Side-chain changes in a minibinder against a clostridial putative pre-16S rRNA nuclease

The target, a putative pre-16S rRNA nuclease from Clostridia or possibly one domain of it, had this sequence: MDLTHGKYLGVDYGDKRTGLAECDVSGMLASGIATISEGGMRKTAVRVAKEAESRSCKKIVIGLPKNMDGTLGERAEVVRAFAALLAEETSIPIDFYDERMTTMVAYRFLGETGTYGKRRKAAVDTLSAEIILQNYIDRERAENNKTN

The binder, 70 residues long, started as: DEEEEEDRIYFFAKFYLFMSKAYNMARYFFRLMQKYPDDPEKRREIIRRFFRFLAEAFREFLKDLWKILQ

Folding the sequences together gives this model.
Amino acid sequence: MDLTHGKYLGVDYGDKRTGLAECDVSGMLASGIATISEGGMRKTAVRVAKEAESRSCKKIVIGLPKNMDGTLGERAEVVRAFAALLAEETSIPIDFYDERMTTMVAYRFLGETGTYGKRRKAAVDTLSAEIILQNYIDRERAENNKTN
Amino acid sequence: DEEEEEDRIYFFAKFYLFMSKAYNMARYFFRLMQKYPDDPEKRREIIRRFFRFLAEAFREFLKDLWKILQ
């Protein structure tokens, strides 16, 4: 049983704020790192690439929001555009984590309604990245272990 | 008030995440235990790893709550 996948970086991309998370080298536990704010999508991609490389990440996992019916909406196209720019800045593999009715989606909605102060919104974005990455590594581990 | 409600929502989300991590990992280690029914040394290692994970996850939960208390 291979429990080690190396360190991954989790990304919850937003136009104003982008949340980051990382997991340990064994791929067991994700933790929030920071929320970053850059002046544009390309600058954000450069910053994310630098973070992934400085942490020796073997993969970057980006949350891919879906509509409630499972279709890709306008926000998913923005995320895919970000991922394309990120791919220009690093050779680290990029994968997506699809989401619909998850705790992350509900929690992001609360943050977007402006019910939190500025500091609370940053914390919410970091939490979202943590959830994205944790769910991804849990799913990956479950899929790897379905065979004996 | 609004600040208190926001703190409760954040706490709830962090607690839920901790419980989700614990539940998912417990399921994983339980299945892993089933692969080694006659290997006590491996089964003890699996149990030890599970509790190490729980300790790390709980520590992260407390660190995040500490940020709120500041």
């Amino acid at each position: 049983m291979d429990l080690t996948h190396g360190k991954y970086l989790g990304v919850d991309y937003g136009d104003k704020r982008t949340g980051l998370a990382e997991c340990d080298v064994s791929g067991m536990l994700a933790s929030g790192i920071a929320t970053i704010s850059e002046g544009g999508m390309r600058k954000t991609a450069v910053r994310v690439a630098k973070e992934a490389e400085s942490r020796s990440c073997k993969k970057i996992v980006i949350g891919l929001p879906k509509n409630m019916d499972g279709t890709l909406g306008e926000r998913a196209e923005v995320v895919r555009a970000f991922a394309a720019l990120l791919a220009e800045e690093t050779s680290i593999p990029i994968d997506f984590y699809d989401e619909r009715m998850t705790t992350m989606v509900a929690y992001r909605f609360l943050g977007e309604t402006g019910t939190y102060g500025k500091r609370r919104k940053a914390a919410v974005d970091t939490l979202s990245a943590e959830i994205i990455l944790q769910n991804y590594i849990d799913r990956e581990r479950a899929e790897n272990n379905k065979t004996n | 008030d609004e600040e208190e409600e926001e703190d409760r929502i954040y706490f709830f989300a962090k607690f839920y995440l901790f419980m989700s991590k614990a539940y998912n990992m417990a399921r994983y280690f339980f299945r892993l235990m089933q692969k080694y029914p006659d290997d006590p040394e491996k089964r003890r290692e699996i149990i030890r790893r599970f509790f190490r994970f729980l300790a790390e996850a709980f520590r992260e939960f407390l660190k995040d709550l500490w940020k709120i208390l500041q």

The site combined a helical surface of the target, running from Arg120 past Glu130 and Asp138 to Asn145, with a loop bearing Asp24, Met28 and Leu29. The binder laid its first helix along this surface, while its second helix also reached the loop. All structures and binding outcomes here were predictions, with no experimental measurements behind them. Each step was made on the best design so far, the current lead, and compared with it.

Step 1. Tyrosine went in place of Lys21, in the binder's first helix. The lysine had packed against target Leu29 and Gln134, hydrogen-bonded to the Ala30 backbone and formed a salt bridge with Glu130. Predicted binding after this change was much weaker, and the lysine stayed. No reliable pose emerged, probably because a rigid, uncharged ring could not serve all those partners at once.

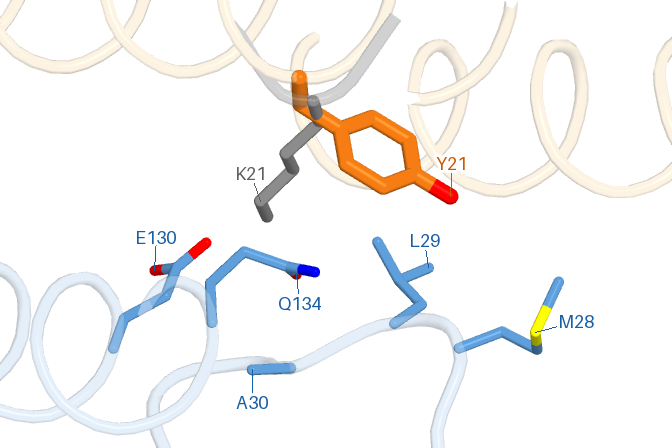
Tyrosine (orange) in place of Lys21 (gray), laid onto the earlier pose, with target Met28, Leu29, Ala30, Glu130 and Gln134 in blue. Throughout, dashed lines are the polar contacts of just the one model drawn; the text goes by what most predictions agree on, which may be fewer bonds.

Step 2. Isoleucine was tried in place of Tyr28, which rested on target Arg141 and Asn145 from farther along the first helix. Carrying isoleucine, the binder was severely impaired in modelled binding, so the change was dropped. The complex could not be placed with confidence. A short, branched side chain presumably lacked the reach and flat face that suit an arginine partner.

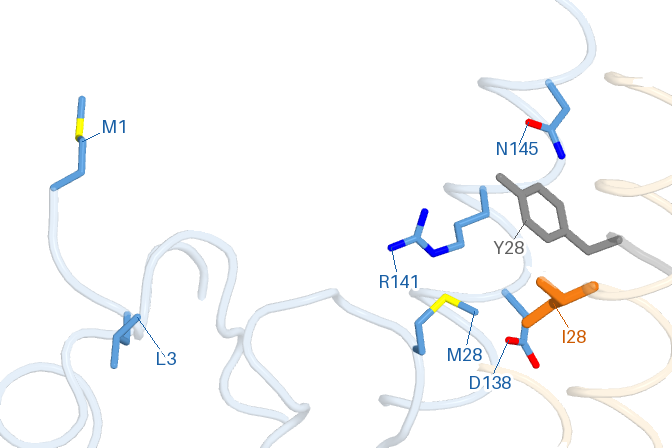
Isoleucine in place of Tyr28, with nearby target residues including Met28, Arg141 and Asn145.

Step 3. Glutamine was put in place of Asp7, which formed a salt bridge with target Arg120 near the binder's amino terminus. The variant was predicted to keep about the same affinity and was not adopted. Gln7 only grazed the arginine, suggesting that this particular ion pair contributed little.

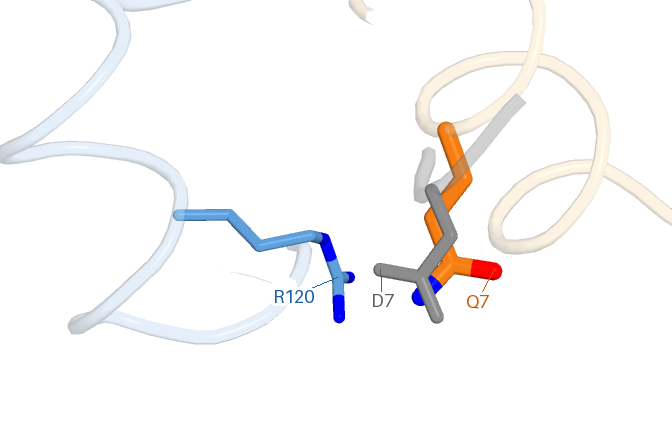
Glutamine in place of Asp7, beside target Arg120.

Step 4. Tryptophan went in place of Phe53, a second-helix residue packed against target Met28 and Leu29. In this binder, tryptophan reduced computed binding, and phenylalanine was retained. With no dependable pose to inspect, I could only infer that the double ring was too bulky for the space against the loop.

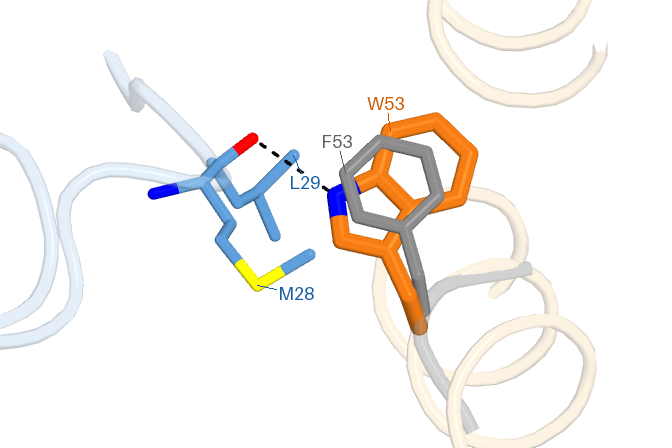
Tryptophan in place of Phe53, beside target Met28 and Leu29.

Step 5. Arginine was tried in place of Glu56, one turn along, where the glutamate sat close to the like charge of target Asp24. Put simply, the binder was predicted to stick more tightly, and this became the current lead. Arg56 formed a salt bridge with Asp24 and packed on target Leu29. Relief of the repulsion, the ion pair and the added packing could each have helped.

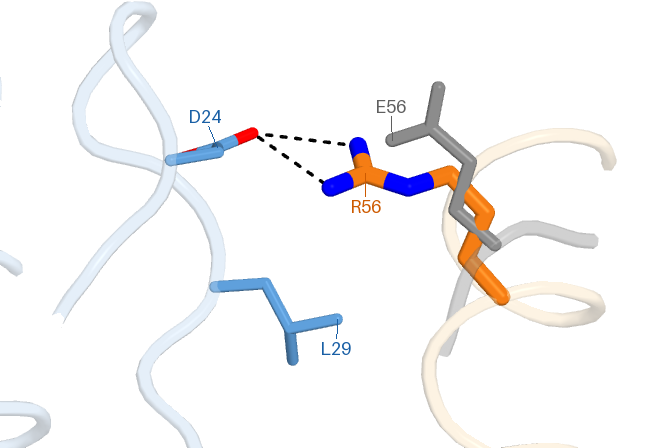
Arginine in place of Glu56, with target Asp24 and Leu29.

Step 6. Arginine went in place of Lys67, which lay near the end of the second helix without a steady target contact. Computed binding afterwards was essentially the same, so the lysine remained. Arg67 just brushed target Arg119 and Arg120, while binder Glu6 gained a backbone hydrogen bond with target Tyr116. Exchanging one positive side chain for another at the rim apparently mattered little.

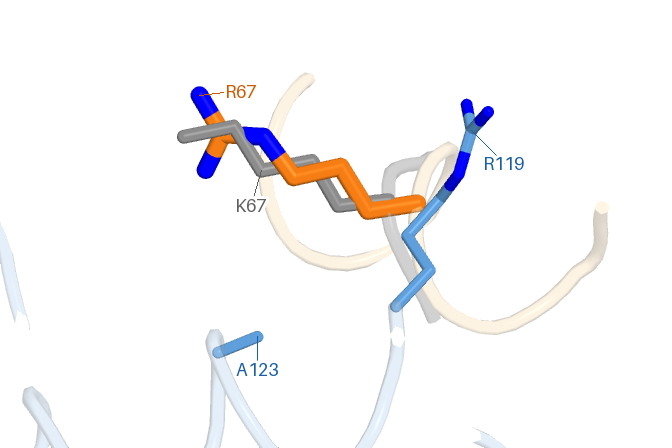
Arginine in place of Lys67, with target Arg119 and Ala123.

Step 7. Phenylalanine was put in place of Ile9, a first-helix residue touching target Leu110. With it, the binder was about unchanged in predicted binding, and the current lead stood. The ring packed on target Tyr107 as well as Leu110, binder Glu6 picked up target Thr115 and Tyr116, and binder Gln70 made a backbone hydrogen bond with target Arg119. Extra contacts at this edge evidently did not guarantee a gain.

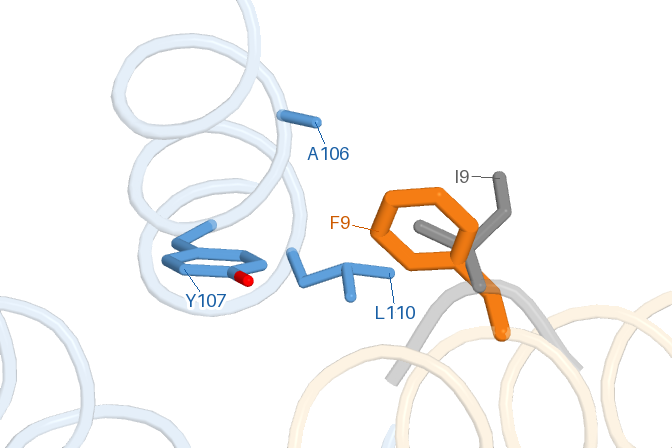
Phenylalanine in place of Ile9, with target Ala106, Tyr107 and Leu110.

Step 8. Tyrosine was tried in place of Ala57, whose methyl group on the second helix lightly touched target Leu29. The variant lost a great deal of predicted affinity and was set aside. It gave no trustworthy pose. Most likely the helix passed too close to the target here to admit a ring.

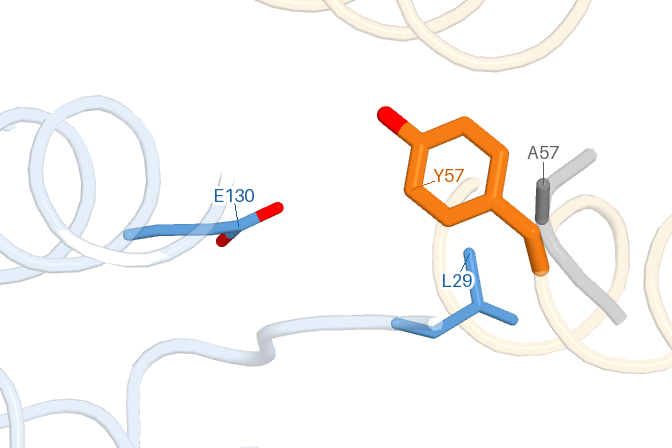
Tyrosine in place of Ala57, with target Leu29 and Glu130.

Step 9. Glutamate went in place of Lys14, the first-helix lysine that shared target Glu130 with binder Lys21. The charge reversal reduced modelled binding and was not kept. Glu14 packed on target Leu127, but the salt bridge was gone. An acid was probably a poor neighbour for Glu130, which already had binder Asp64 close by.

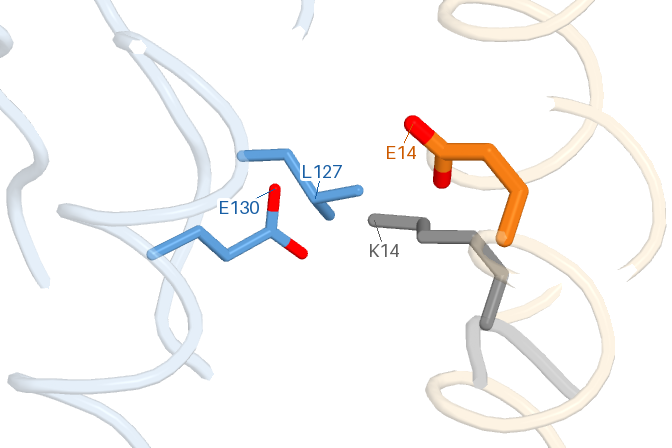
Glutamate in place of Lys14, with target Leu127 and Glu130.

Step 10. Tryptophan was put in place of Asn24, which hydrogen-bonded from the first helix to target Asp138. The binder was expected to hold the target less tightly, so asparagine stayed. Trp24 packed on Asp138 without the hydrogen bond, and the pose shifted. Binder Met25 moved from target Arg141 to Leu29, binder Tyr28 and Arg49 reached target Met28 and Leu3 respectively, and Arg56 lost its salt bridge. Covering a carboxylate with a large ring in place of a polar partner may explain the cost.

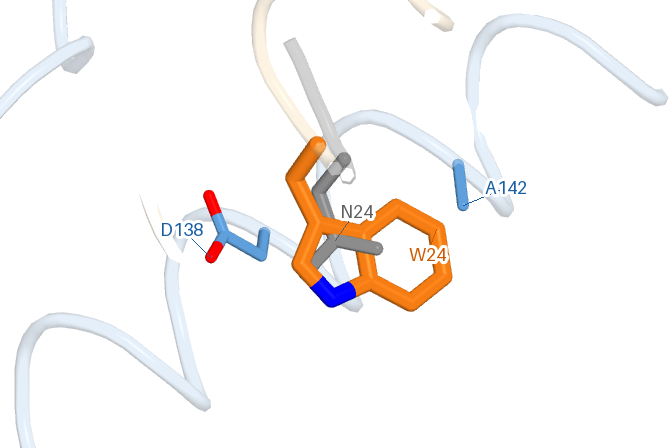
Tryptophan in place of Asn24, with target Asp138 and Ala142.

Step 11. Phenylalanine went in place of Lys21, the residue linking target Leu29, Ala30, Glu130 and Gln134. Modelled binding after the change was far weaker, and it was discarded. As with tyrosine, no convincing pose was found. The two rings fared alike with or without a hydroxyl, which pointed to the lysine's charge and slender shape as the missing features.

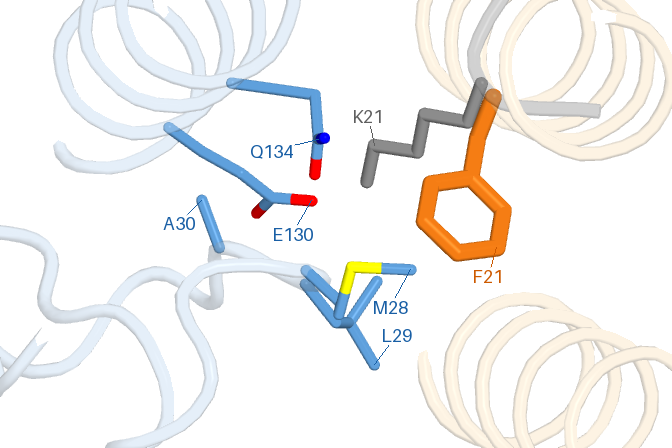
Phenylalanine in place of Lys21, with target Met28, Leu29, Ala30, Glu130 and Gln134.

Step 12. Serine was tried in place of Tyr16, a first-helix residue with no lasting target contact. Carrying serine, the binder was improved in predicted binding and became the current lead. Ser16 made no steady contact either, so the contacts did not explain the gain.

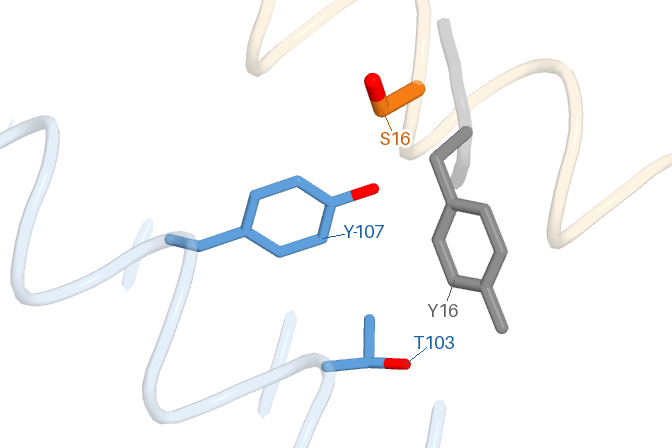
Serine in place of Tyr16, with target Thr103 and Tyr107.

Step 13. Valine went in place of Lys42, which packed from the second helix against target Met1. This variant lost computed affinity, and the lysine was kept. Val42 no longer held any target residue. Its shorter reach may have been responsible, though valine also suits a helix less well than lysine does.

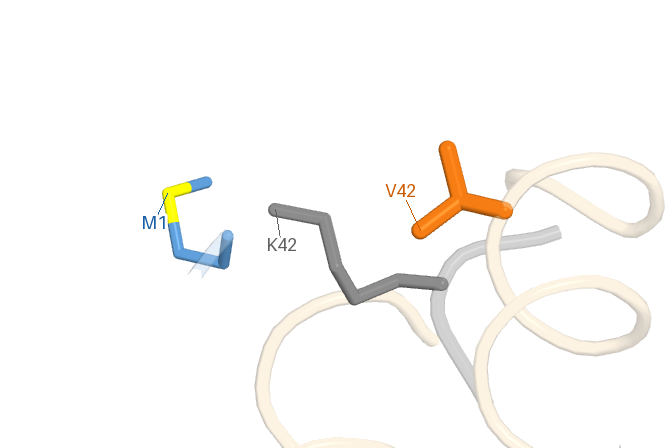
Valine in place of Lys42, with target Met1.

Step 14. Arginine was put in place of Met25, which lay on the first helix against target Met28 and Arg141. The change sharply reduced predicted binding and was rejected. Arg25 kept both packing contacts, hydrogen-bonded to the Met28 backbone and paired with target Asp138, but brought its charge close to Arg141. Binder Phe29 gained target Met28, while binder Leu32 lost target Met1. Repulsion and the cost of burying a charge probably outweighed the new bonds.

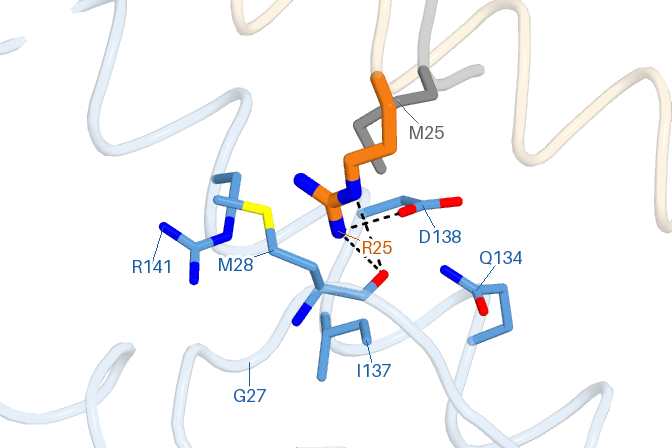
Arginine in place of Met25, with nearby target residues including Met28, Asp138 and Arg141.

Step 15. Phenylalanine went in place of Ile68, which packed on target Arg120 at the end of the second helix. The binder was predicted to grip the target more tightly, making this the current lead. Phe68 kept Arg120 and also reached target Ala123. The broader ring plausibly covered more of the nonpolar surface offered by the arginine's stem and the alanine.

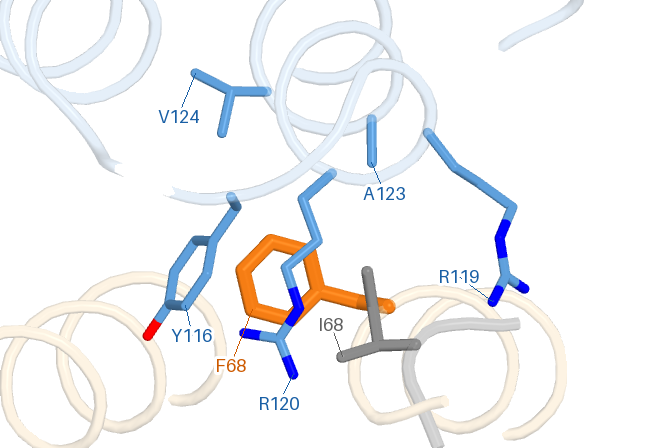
Phenylalanine in place of Ile68, with nearby target residues including Arg120 and Ala123.

Step 16. Two changes came together, glutamine in place of Leu17 and histidine in place of Leu69. Leu17 had packed from the first helix on target Glu130 and Ile131, whereas Leu69, near the carboxyl terminus, had no steady contact. Predicted binding was much weaker, and neither change was kept. Gln17 retained only Ile131, and His69 skimmed target Arg120. Binder Lys21 gained packing on Glu130, while Asn24 lost packing on target Asp138. A polar amide at a central nonpolar contact was a plausible cause, but the two changes were not tested separately.

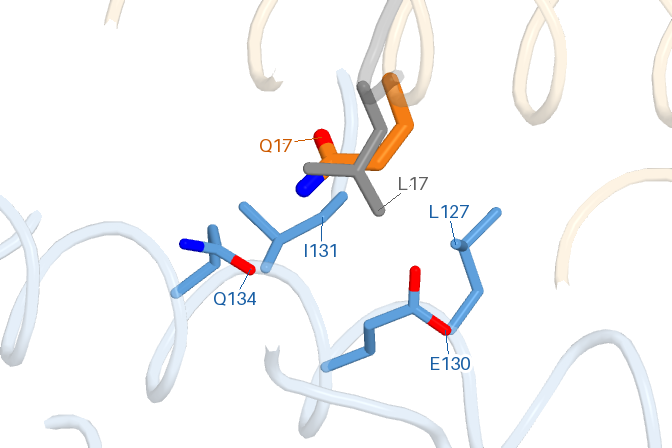
Glutamine in place of Leu17, with target Leu127, Glu130, Ile131 and Gln134.

Step 17. Proline in place of Lys21 was combined with methionine in place of Phe68. The lysine had engaged target Leu29, Ala30, Glu130 and Gln134, and the phenylalanine had covered target Arg120 and Ala123. With this pair, the binder was heavily impaired in computed binding, and the current lead was unchanged. No credible pose resulted. Proline would remove the lysine's bonds and probably distort the helix, although the methionine's share remained unknown.

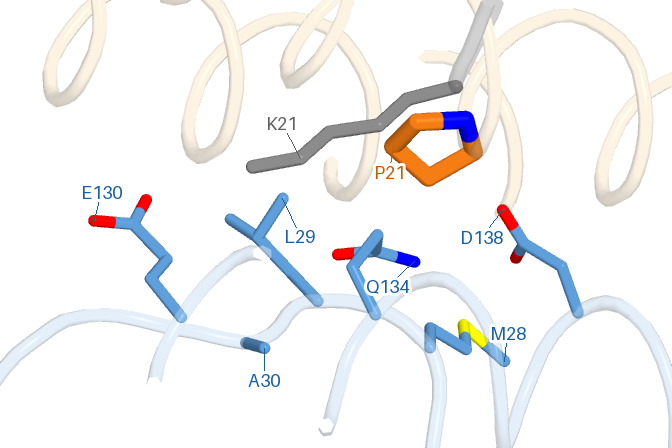
Proline in place of Lys21, with nearby target residues including Leu29, Ala30, Glu130 and Gln134.

Step 18. Glutamate in place of Asp7 was paired with asparagine in place of Ile9, both early in the first helix. Asp7 had bridged to target Arg120, and Ile9 by now made only glancing contact with target Leu110. The variant gained predicted affinity and became the current lead. Glu7 kept the salt bridge, and Asn9 packed on target Phe109. Binder Met25 exchanged target Arg141 for Leu29, binder Tyr28 gained target Met28, and Arg56 lost its bridge to target Asp24. The interface seemed to have resettled slightly, and neither change could be credited alone.

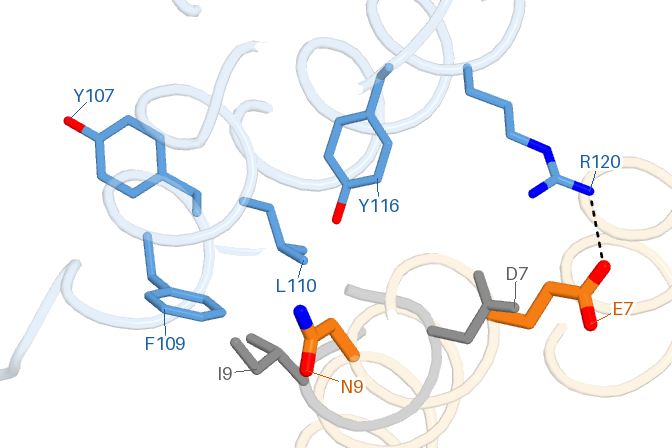
Glutamate in place of Asp7 and asparagine in place of Ile9, with target Tyr107, Phe109, Leu110, Tyr116 and Arg120.

Step 19. Methionine was tried in place of Phe12, a first-helix residue with no persistent target contact. It did not appreciably alter modelled binding and was not carried forward. Met12 also stayed clear of the target, which probably explained the tolerance. Binder Glu3 lost its salt bridge with target Arg120 at no evident cost.

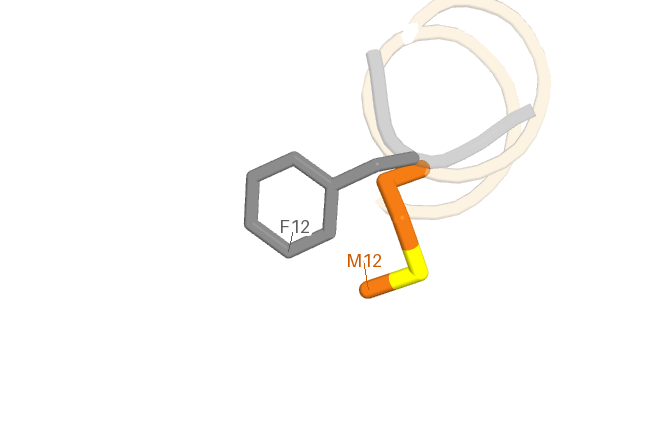
Methionine in place of Phe12, with no target residue close enough to be drawn.

The best design overall came from step 18 and carried Glu7, Asn9, Ser16, Arg56 and Phe68. It was predicted to bind far better than the starting design, with a confidently modelled interface.

Its sequence was: DEEEEEERNYFFAKFSLFMSKAYNMARYFFRLMQKYPDDPEKRREIIRRFFRFLARAFREFLKDLWKFLQ

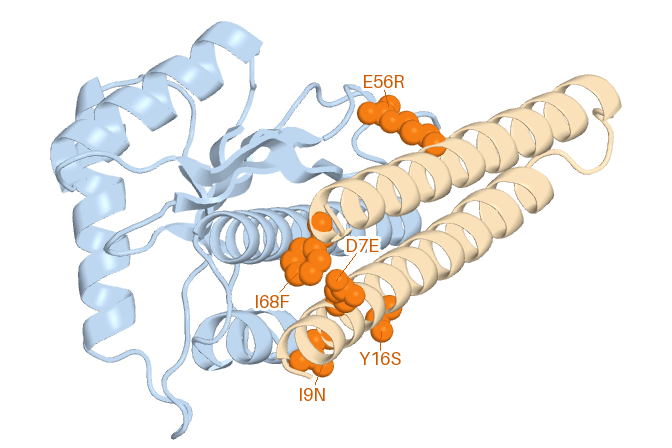
The whole final complex, with the target pale blue, the binder pale orange and side chains that differ from the start as orange spheres.

Taken together, the predictions favored a first helix with lysines at binder positions 14 and 21, both facing target Glu130. Lys21 also tied the target's Ala30 backbone to the interface, and every variant replacing it fared far worse. Along the same helix they favored a small hydrogen-bonding residue at 24 for target Asp138, uncharged methionine at 25 against target Met28, and tyrosine at 28 against target Arg141. Leucine at 17, on target Ile131, looked worth keeping, though it was changed only in a pair.

On the second helix, the predictions favored phenylalanine at 53 and a small residue at 57 against the target's Met28 and Leu29 loop. Arginine was preferred to glutamate at 56, near target Asp24, even though its salt bridge did not last. Lysine did better than valine at 42, and phenylalanine at 68 suited target Arg120 and Ala123. Acids at 3, 6 and 7 surrounded Arg120 in the final model, but individual bridges there appeared dispensable. Positions 9, 12 and 67 tolerated the changes tried, and serine at 16 helped for reasons unknown.

The predictions argued against larger rings at binder positions 21, 24, 53 and 57, an acid at 14 and an arginine at 25. A new contact tended to pay only when the side chain fitted the available space and suited the charges around it.